Designing a nanobody against a Roseimaritima polyhydroxyalkanoic acid system protein

Our target is a polyhydroxyalkanoic acid system protein (PHA_gran_rgn) from Roseimaritima, or possibly one domain of it. The site combines a largely hydrophobic helical patch, a charged helical stretch beside it, and neighbouring strand and loop residues.

The target sequence is: MPAFKAAVPHHLSAEEAKQRVDSLMQSIDQKYPGMVTNLNSEWNGNVLSLAFTVYGFNIKSNMKVEDKKVDIDGNIPLAALPFKGRIQETISEKLKELLA

The starting nanobody is: QVQLVESGGGSVQAGGSLRLSCAASGNTRSITAMGWFRQGPGKEREGVASIDIRNGKAYYTDSVKGRFTISQDNAKNTIYLQMNSLKPEDTAMYFCAGQVRRGGSASNPRFDIYWGRGTQVTVSS

Computed backbone of the complex, before any changes:
Amino acid sequence: MPAFKAAVPHHLSAEEAKQRVDSLMQSIDQKYPGMVTNLNSEWNGNVLSLAFTVYGFNIKSNMKVEDKKVDIDGNIPLAALPFKGRIQETISEKLKELLA
Amino acid sequence: QVQLVESGGGSVQAGGSLRLSCAASGNTRSITAMGWFRQGPGKEREGVASIDIRNGKAYYTDSVKGRFTISQDNAKNTIYLQMNSLKPEDTAMYFCAGQVRRGGSASNPRFDIYWGRGTQVTVSS
Repeated sequence: MPAFKAAVPHHLSAEEAKQRVDSLMQSIDQKYPGMVTNLNSEWNGNVLSLAFTVYGFNIKSNMKVEDKKVDIDGNIPLAALPFKGRIQETISEKLKELLA
Repeated sequence: QVQLVESGGGSVQAGGSLRLSCAASGNTRSITAMGWFRQGPGKEREGVASIDIRNGKAYYTDSVKGRFTISQDNAKNTIYLQMNSLKPEDTAMYFCAGQVRRGGSASNPRFDIYWGRGTQVTVSS
């Protein structure tokens, strides 16, 4: 119900960024052990629908992958609301690392 | 740096009550949120209750709403979890967590999250 947002600029084409996001989806448990669980993802064009758990909170979101930027919009449970800042920062940091 | 120390765990029969405490020390002025999380046997860690330290507003997951109450003591940098009407399903290691602002800008703030070591709660039927 409460919304969260993350936005990450990058230097890639949308196509290159999508390939890196796909690669991460396949390897996230190995790359970031214990950080993200119960990951489900589905592409529709340049939008990736995501469901996952981080810091013990179930999150649903959409990631819009474009030339030079990625935008993520989603919802967090009410019990996560005071921790929204760290949740948003964690998502932004991992996307920045991925798309550097 | 912030340290979090939980206490008050133990064993209790179903229907009983326990009160957990989490004391924060170190750079506590930068704490913006605190909360309780739990991890039961064979389960993933889940958020239970949280509090915005700045305004005192509390939030709960549905399974504990009406039974658990999170509160804060502003002077002691301590939060509590009053757990009433305990059920065997509440059996878990209970962890305290704190969100700390460590800088950044208003539009791109920076945060850390700190975890305590946990305290065991066991509810027997």

All structures here are predicted, and every verdict on binding is computed from them rather than measured. Residues are numbered sequentially along each chain, without an antibody numbering scheme. Each trial modifies the running best, initially the starting nanobody.

1. We begin with G35N/S50L, in CDR1 and CDR2, which is predicted to bind far worse. In the starting nanobody, Ser50 hydrogen-bonds to the backbone of target Ala79 and rests against Pro82 and Phe83, while binder Gly35 just grazes Phe83. Leucine cannot make that hydrogen bond, and both replacements add bulk near the same ring. Crowding is plausible, but the variant has no reliable pose to inspect.

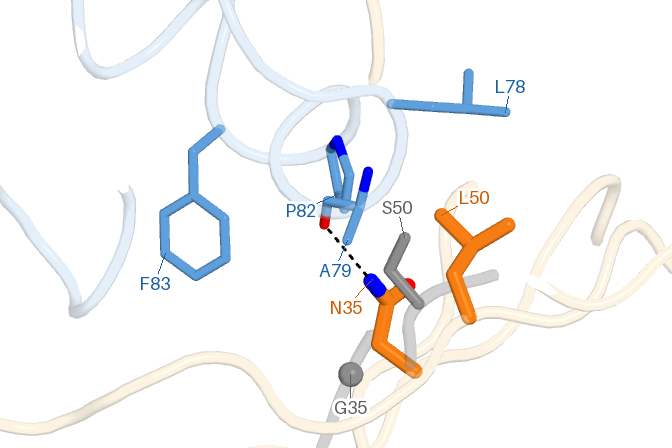
G35N/S50L is shown with old side chains in gray, new ones in orange, and target Leu78, Ala79, Pro82 and Phe83 in blue. These views use one predicted model apiece and draw its polar contacts as dashes; the text counts only contacts that most of the models share.

2. With D52V/R110L, the modelled interface deteriorates sharply. Binder Arg110, in CDR3, forms salt bridges with target Glu89 and Glu93, and Asp52, in CDR2, lightly touches target Pro82. Leucine offers those glutamates no positive charge, which may be the cost. However, the variant cannot be placed with confidence, and either replacement could be responsible.

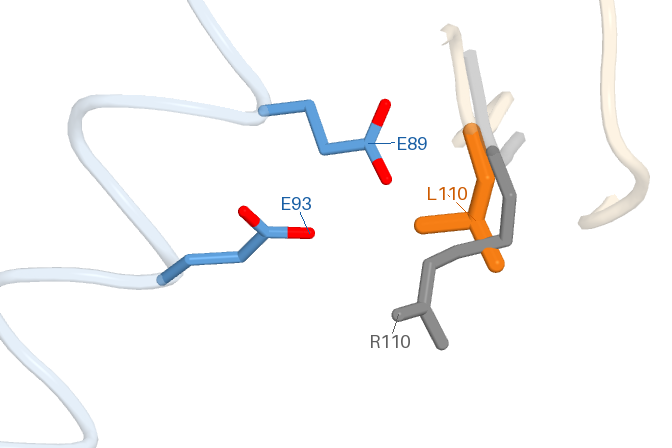
R110L is overlaid on the earlier design's pose beside target Glu89 and Glu93.

3. The CDR3 pair P109A/R110D is expected to hurt greatly. Binder Pro109 hardly reaches target Glu89, though its rigid ring may shape the loop. Aspartate at 110 puts a negative charge where arginine pairs with two target glutamates. No dependable pose emerges, so repulsion remains an inference.

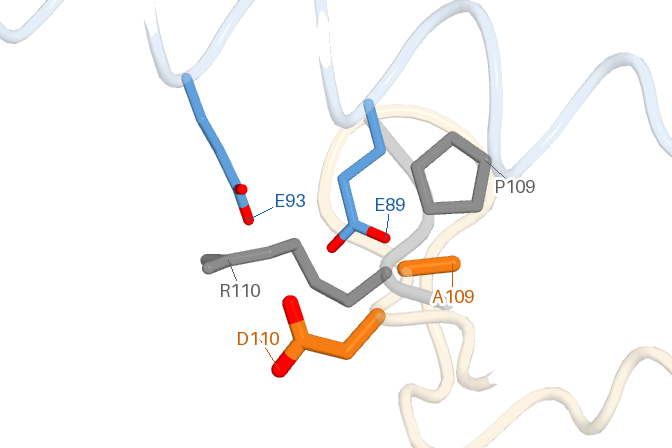
P109A/R110D appears with target Glu89 and Glu93.

4. Next comes D52V/Q99F, predicted to bind much worse. Binder Gln99, in CDR3, lies against target Phe83 and Arg86 and hydrogen-bonds to the backbone of Pro82 and Arg86. A phenyl ring may be too bulky so close to the helix. The new pose is uncertain, though, and the loss of binder Asp52 could also matter.

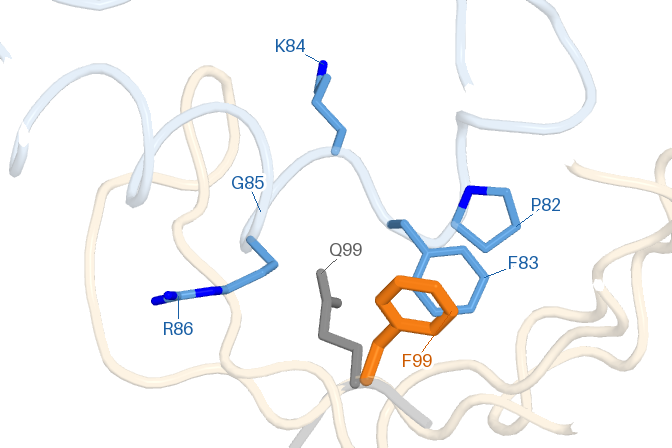
Q99F is overlaid on the earlier design's pose near target Pro82, Phe83 and Arg86.

5. For P109A/I113V, the modelled interface deteriorates. Binder Ile113, in CDR3, spans target Tyr55, Phe83 and Arg86, whereas the shorter valine reaches only Arg86. Elsewhere on the binder, Ala109 makes no consistent contact, Arg102 loses its salt bridge to target Glu93, and Trp115 picks up target Tyr55. Reduced hydrophobic coverage is a likely cost, although removing the proline may contribute.

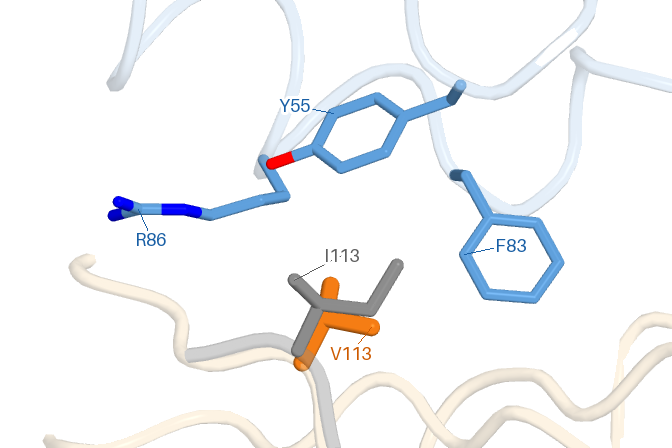
I113V is shown with target Tyr55, Phe83 and Arg86.

6. The variant D52S/F111Y is predicted to bind far worse. Binder Phe111, in CDR3, lies over target Gly85 and Arg86, with backbone hydrogen bonds to Arg86 and Glu89. Tyrosine adds only a hydroxyl, while serine removes a charge at the edge of target Pro82. The old contacts do not explain so large a drop, and no trustworthy new pose is available.

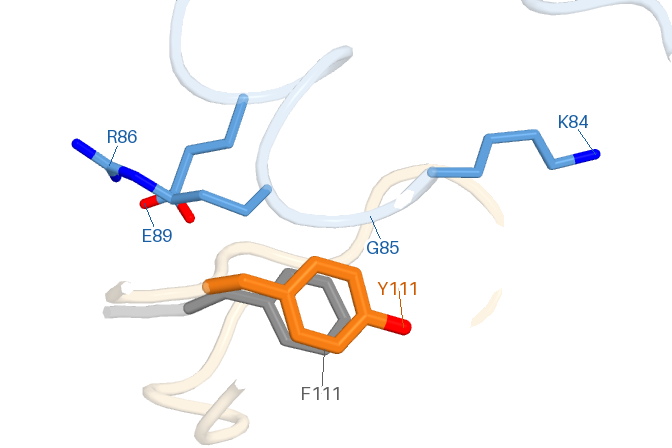
F111Y is overlaid on the earlier design's pose beside target Gly85, Arg86 and Glu89.

7. In CDR2, S50A/Y59D is expected to hurt severely. Binder Tyr59 covers target Leu78, Leu81 and Pro82, a nonpolar surface that should suit a charged aspartate poorly. Alanine at binder position 50 also lacks the hydroxyl that bonds to target Ala79. Either loss might explain why the variant finds no convincing position.

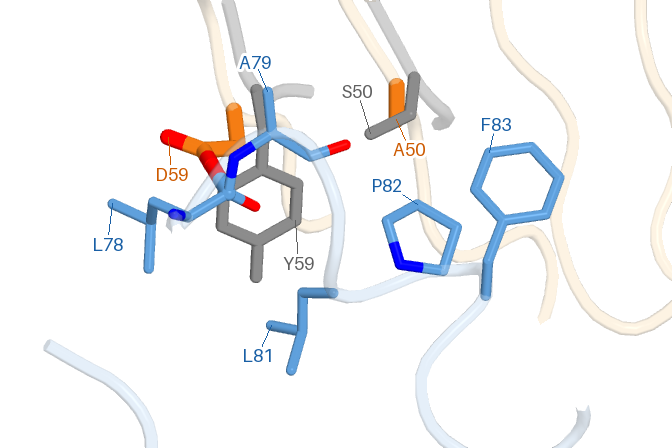
S50A/Y59D appears among target Leu78, Ala79, Leu81, Pro82 and Phe83.

8. With D112T/I113T, the modelled interface deteriorates greatly. Binder Asp112 only brushes target Arg86, but its neighbour Ile113 contacts both that residue and two target aromatic rings. Threonine is shorter and more polar than isoleucine, so it probably covers them less well. Without a reliable pose, we cannot check this or exclude a role for Asp112.

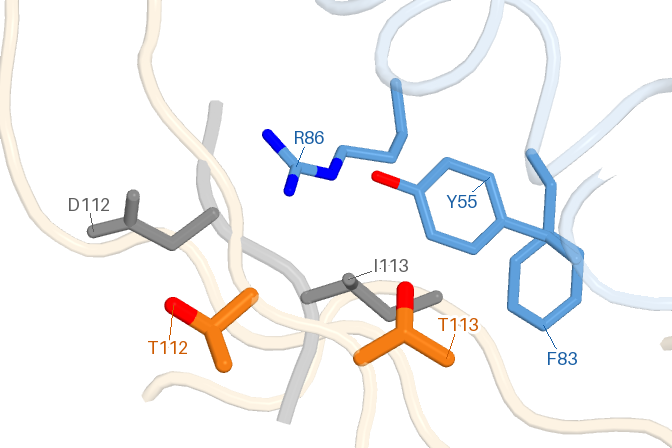
D112T/I113T is shown with target Tyr55, Phe83 and Arg86.

9. Now take Y59L/F111W, which is predicted to bind much worse. Leucine keeps binder position 59 hydrophobic but gives up the broad ring lying on target Leu78, Leu81 and Pro82. Tryptophan at 111 may be too large for the spot over target Gly85. Both are guesses about shape, since the complex is not confidently modelled.

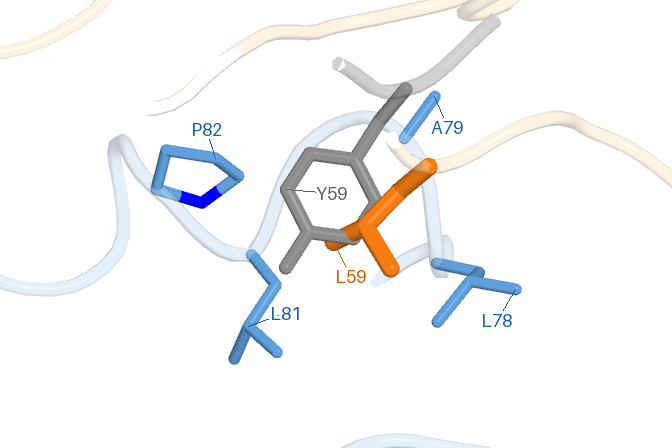
Y59L appears beside target Leu78, Ala79, Leu81 and Pro82.

10. The combination D52S/Y59L is expected to hurt badly. Both binder positions border target Pro82, and again no dependable pose results. Each replacement has now fared poorly with two different partners. That casts suspicion on both, but neither has been tested alone.

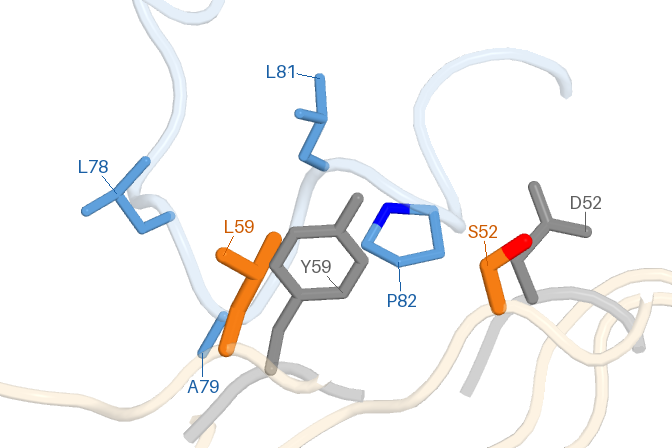
D52S/Y59L is shown with target Leu78, Ala79, Leu81 and Pro82.

11. With R102A/F111L, the nanobody is predicted to bind worse. Its Leu111 preserves the packing and backbone hydrogen bonds of phenylalanine. Its Arg102, in CDR3, bridges to target Glu89 and Glu93 despite sitting near the positive target Arg86, whereas Ala102 makes no lasting contact. Binder Arg110 also loses its salt bridges to both glutamates, so weaker charge pairing is the likeliest explanation.

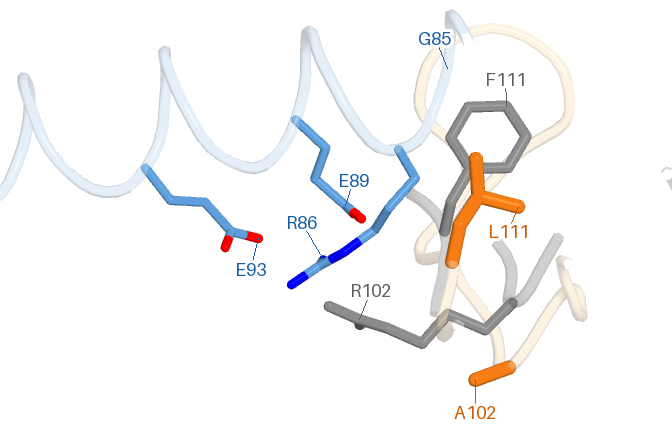
R102A/F111L appears with target Gly85, Arg86, Glu89 and Glu93.

12. Under Y59W/I113M, the modelled interface deteriorates. Binder Trp59 covers the same target residues as tyrosine, but Met113 keeps only target Phe83, giving up Tyr55 and Arg86. Binder Ala97 also slips off Phe83, while Trp115 gains contact with Tyr55. This suggests that flexible methionine fits less well than branched isoleucine, though the tryptophan at 59 may share the cost.

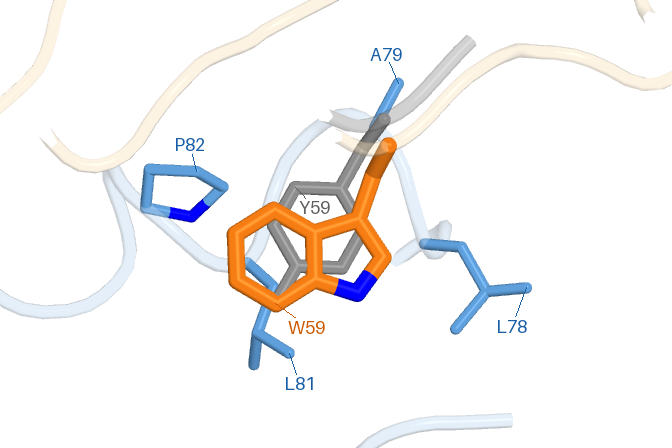
Y59W is shown beside target Leu78, Ala79, Leu81 and Pro82.

13. The variant S50T/F111Y is predicted to bind better, and it becomes the running best. Binder Thr50 keeps the hydrogen bond to target Ala79 and the contacts with Pro82 and Phe83, while Tyr111 reproduces those of phenylalanine. Binder Arg102 is no longer close to target Arg86, but loses its bridge to Glu93. Threonine's extra methyl or reduced repulsion might help, though the contacts do not settle it. Since Tyr111 is acceptable here, D52S looks the more suspect replacement in trial 6.

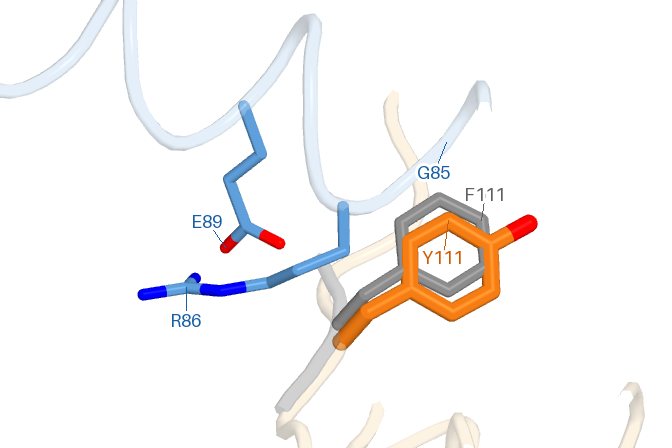
F111Y appears with target Gly85, Arg86 and Glu89.

14. On this new background, A33M/Q99Y is expected to hurt greatly. Binder Ala33, in CDR1, sits against target Pro82 and Phe83, and Gln99 meets the same helical surface. Both replacements add bulk, and the variant cannot be positioned reliably. As in trial 4, an aromatic ring at 99 may overfill the space, as may methionine at 33.

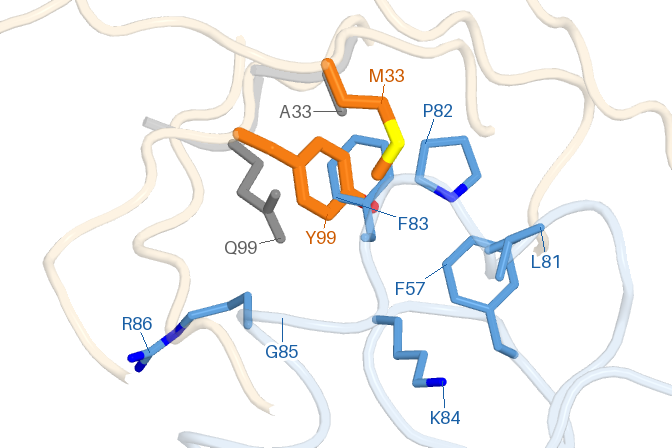
A33M/Q99Y is overlaid on the earlier design's pose near target Phe57, Pro82, Phe83 and Arg86.

15. For R110T/Y111S, the design is predicted to bind worse. Binder Ser111 retains the backbone hydrogen bonds but loses the ring's packing against target Gly85 and Arg86. Binder Thr110 makes a backbone hydrogen bond to target Glu89 in place of arginine's salt bridges. Binder Arg102 also loses Glu89, and Ala97 loses target Phe83. Backbone bonds apparently cannot make up for those side-chain contacts.

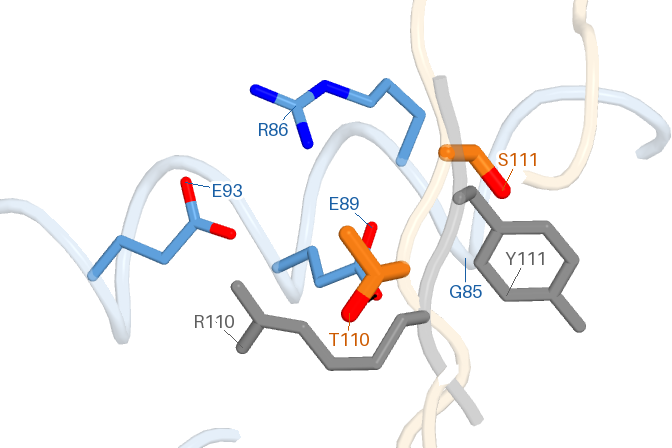
R110T/Y111S is shown with target Gly85, Arg86, Glu89 and Glu93.

16. With Y59D/R102T, the modelled interface deteriorates steeply. In the running best, Tyr59 covers the target's leucine patch and Arg102 pairs with target Glu89. The replacements put a charge at the first position and remove one from the second. Both seem unfavourable, although there is no credible pose to confirm it.

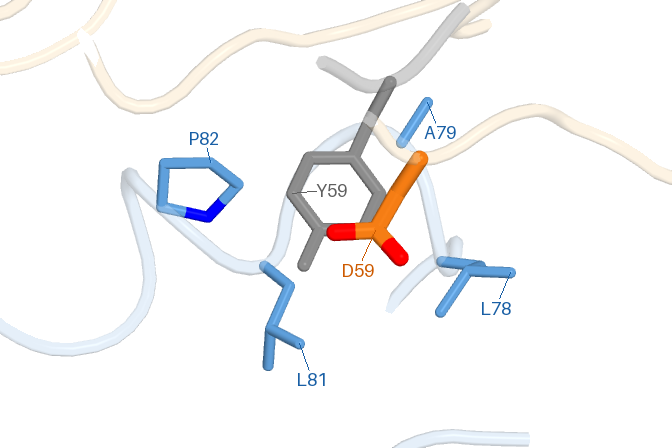
Y59D appears beside target Leu78, Ala79, Leu81 and Pro82.

17. The pair T50V/Y111F is predicted to bind far worse. Binder Phe111 keeps the contacts of tyrosine, and Val50 still lies against target Pro82 and Phe83, but the hydrogen bond to Ala79 disappears. Valine closely resembles threonine in shape, with a methyl in place of the hydroxyl. Because Phe111 merely restores the starting residue, that missing hydroxyl is probably the main cost.

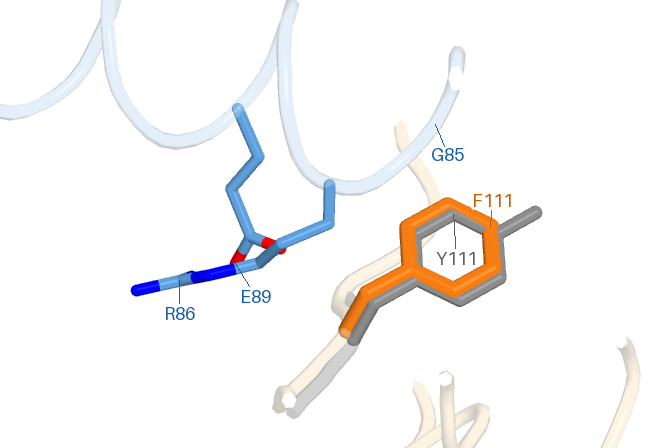
Y111F is shown with target Gly85, Arg86 and Glu89.

18. With I51L/Q99V, the modelled interface improves, and both replacements join the running best. Binder position 51, in CDR2, only skims target Pro82 before and after. Binder Val99 gives up glutamine's hydrogen bonds but stays against target Phe83 and Arg86. In the framework, Trp115 gains target Tyr55 and Glu44 loses its hydrogen bond to target Asn38, while binder Arg102 again lies near Arg86. A compact nonpolar residue may suit position 99 better, though its effect cannot be separated from that of Leu51.

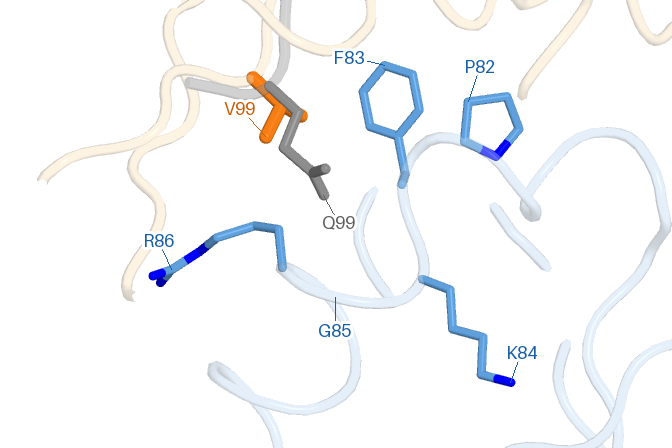
Q99V appears near target Pro82, Phe83 and Arg86.

The overall best design carries S50T/I51L/Q99V/F111Y. It is predicted to bind far better than the starting nanobody, and its interface is modelled with confidence.

Its sequence is: QVQLVESGGGSVQAGGSLRLSCAASGNTRSITAMGWFRQGPGKEREGVATLDIRNGKAYYTDSVKGRFTISQDNAKNTIYLQMNSLKPEDTAMYFCAGVVRRGGSASNPRYDIYWGRGTQVTVSS

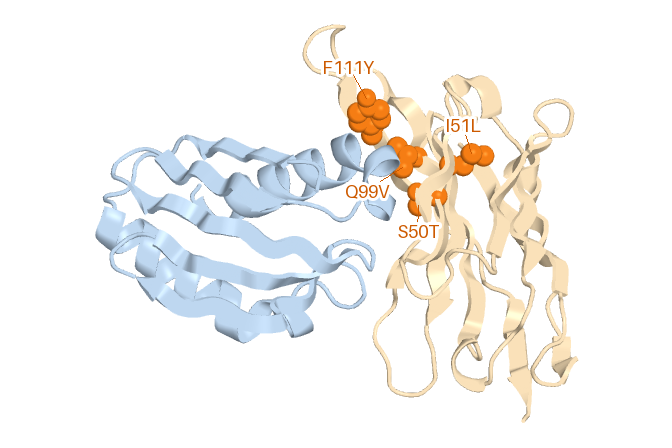
The whole final complex is shown with the target in pale blue, the binder in pale orange, and side chains that differ from the start as orange spheres.

So what does this target want from a binder? Replacements come in pairs throughout, so preferences at single positions are inferences. The predictions favor a close, largely hydrophobic fit around target Pro82 and Phe83. The binder supplies small residues at 33 and 97, a compact valine at 99, isoleucine at 113, and tyrosine at 59 over the neighbouring leucines. At position 50 they favor a small side chain with a hydroxyl, threonine in the best design, to reach the backbone of target Ala79.

Along the charged stretch, the predictions favor binder arginines at 102 and 110 facing the target glutamates, and tyrosine or phenylalanine at 111 over target Gly85 and Arg86. The framework contributes too, although these positions are never varied: Phe37 meets target Phe57 and Phe83, Gly47 bonds backbone to backbone with target Gly56, and Trp115 meets target Tyr55.

On the binder, the predictions argue against bulky residues at 33 and 99, losing the hydroxyl at 50, trading the ring at 59 for aspartate or leucine, replacing Ile113, and removing either arginine. Asp52 is also worth keeping, since every variant without it is predicted to bind far worse, although its modest contact does not explain why.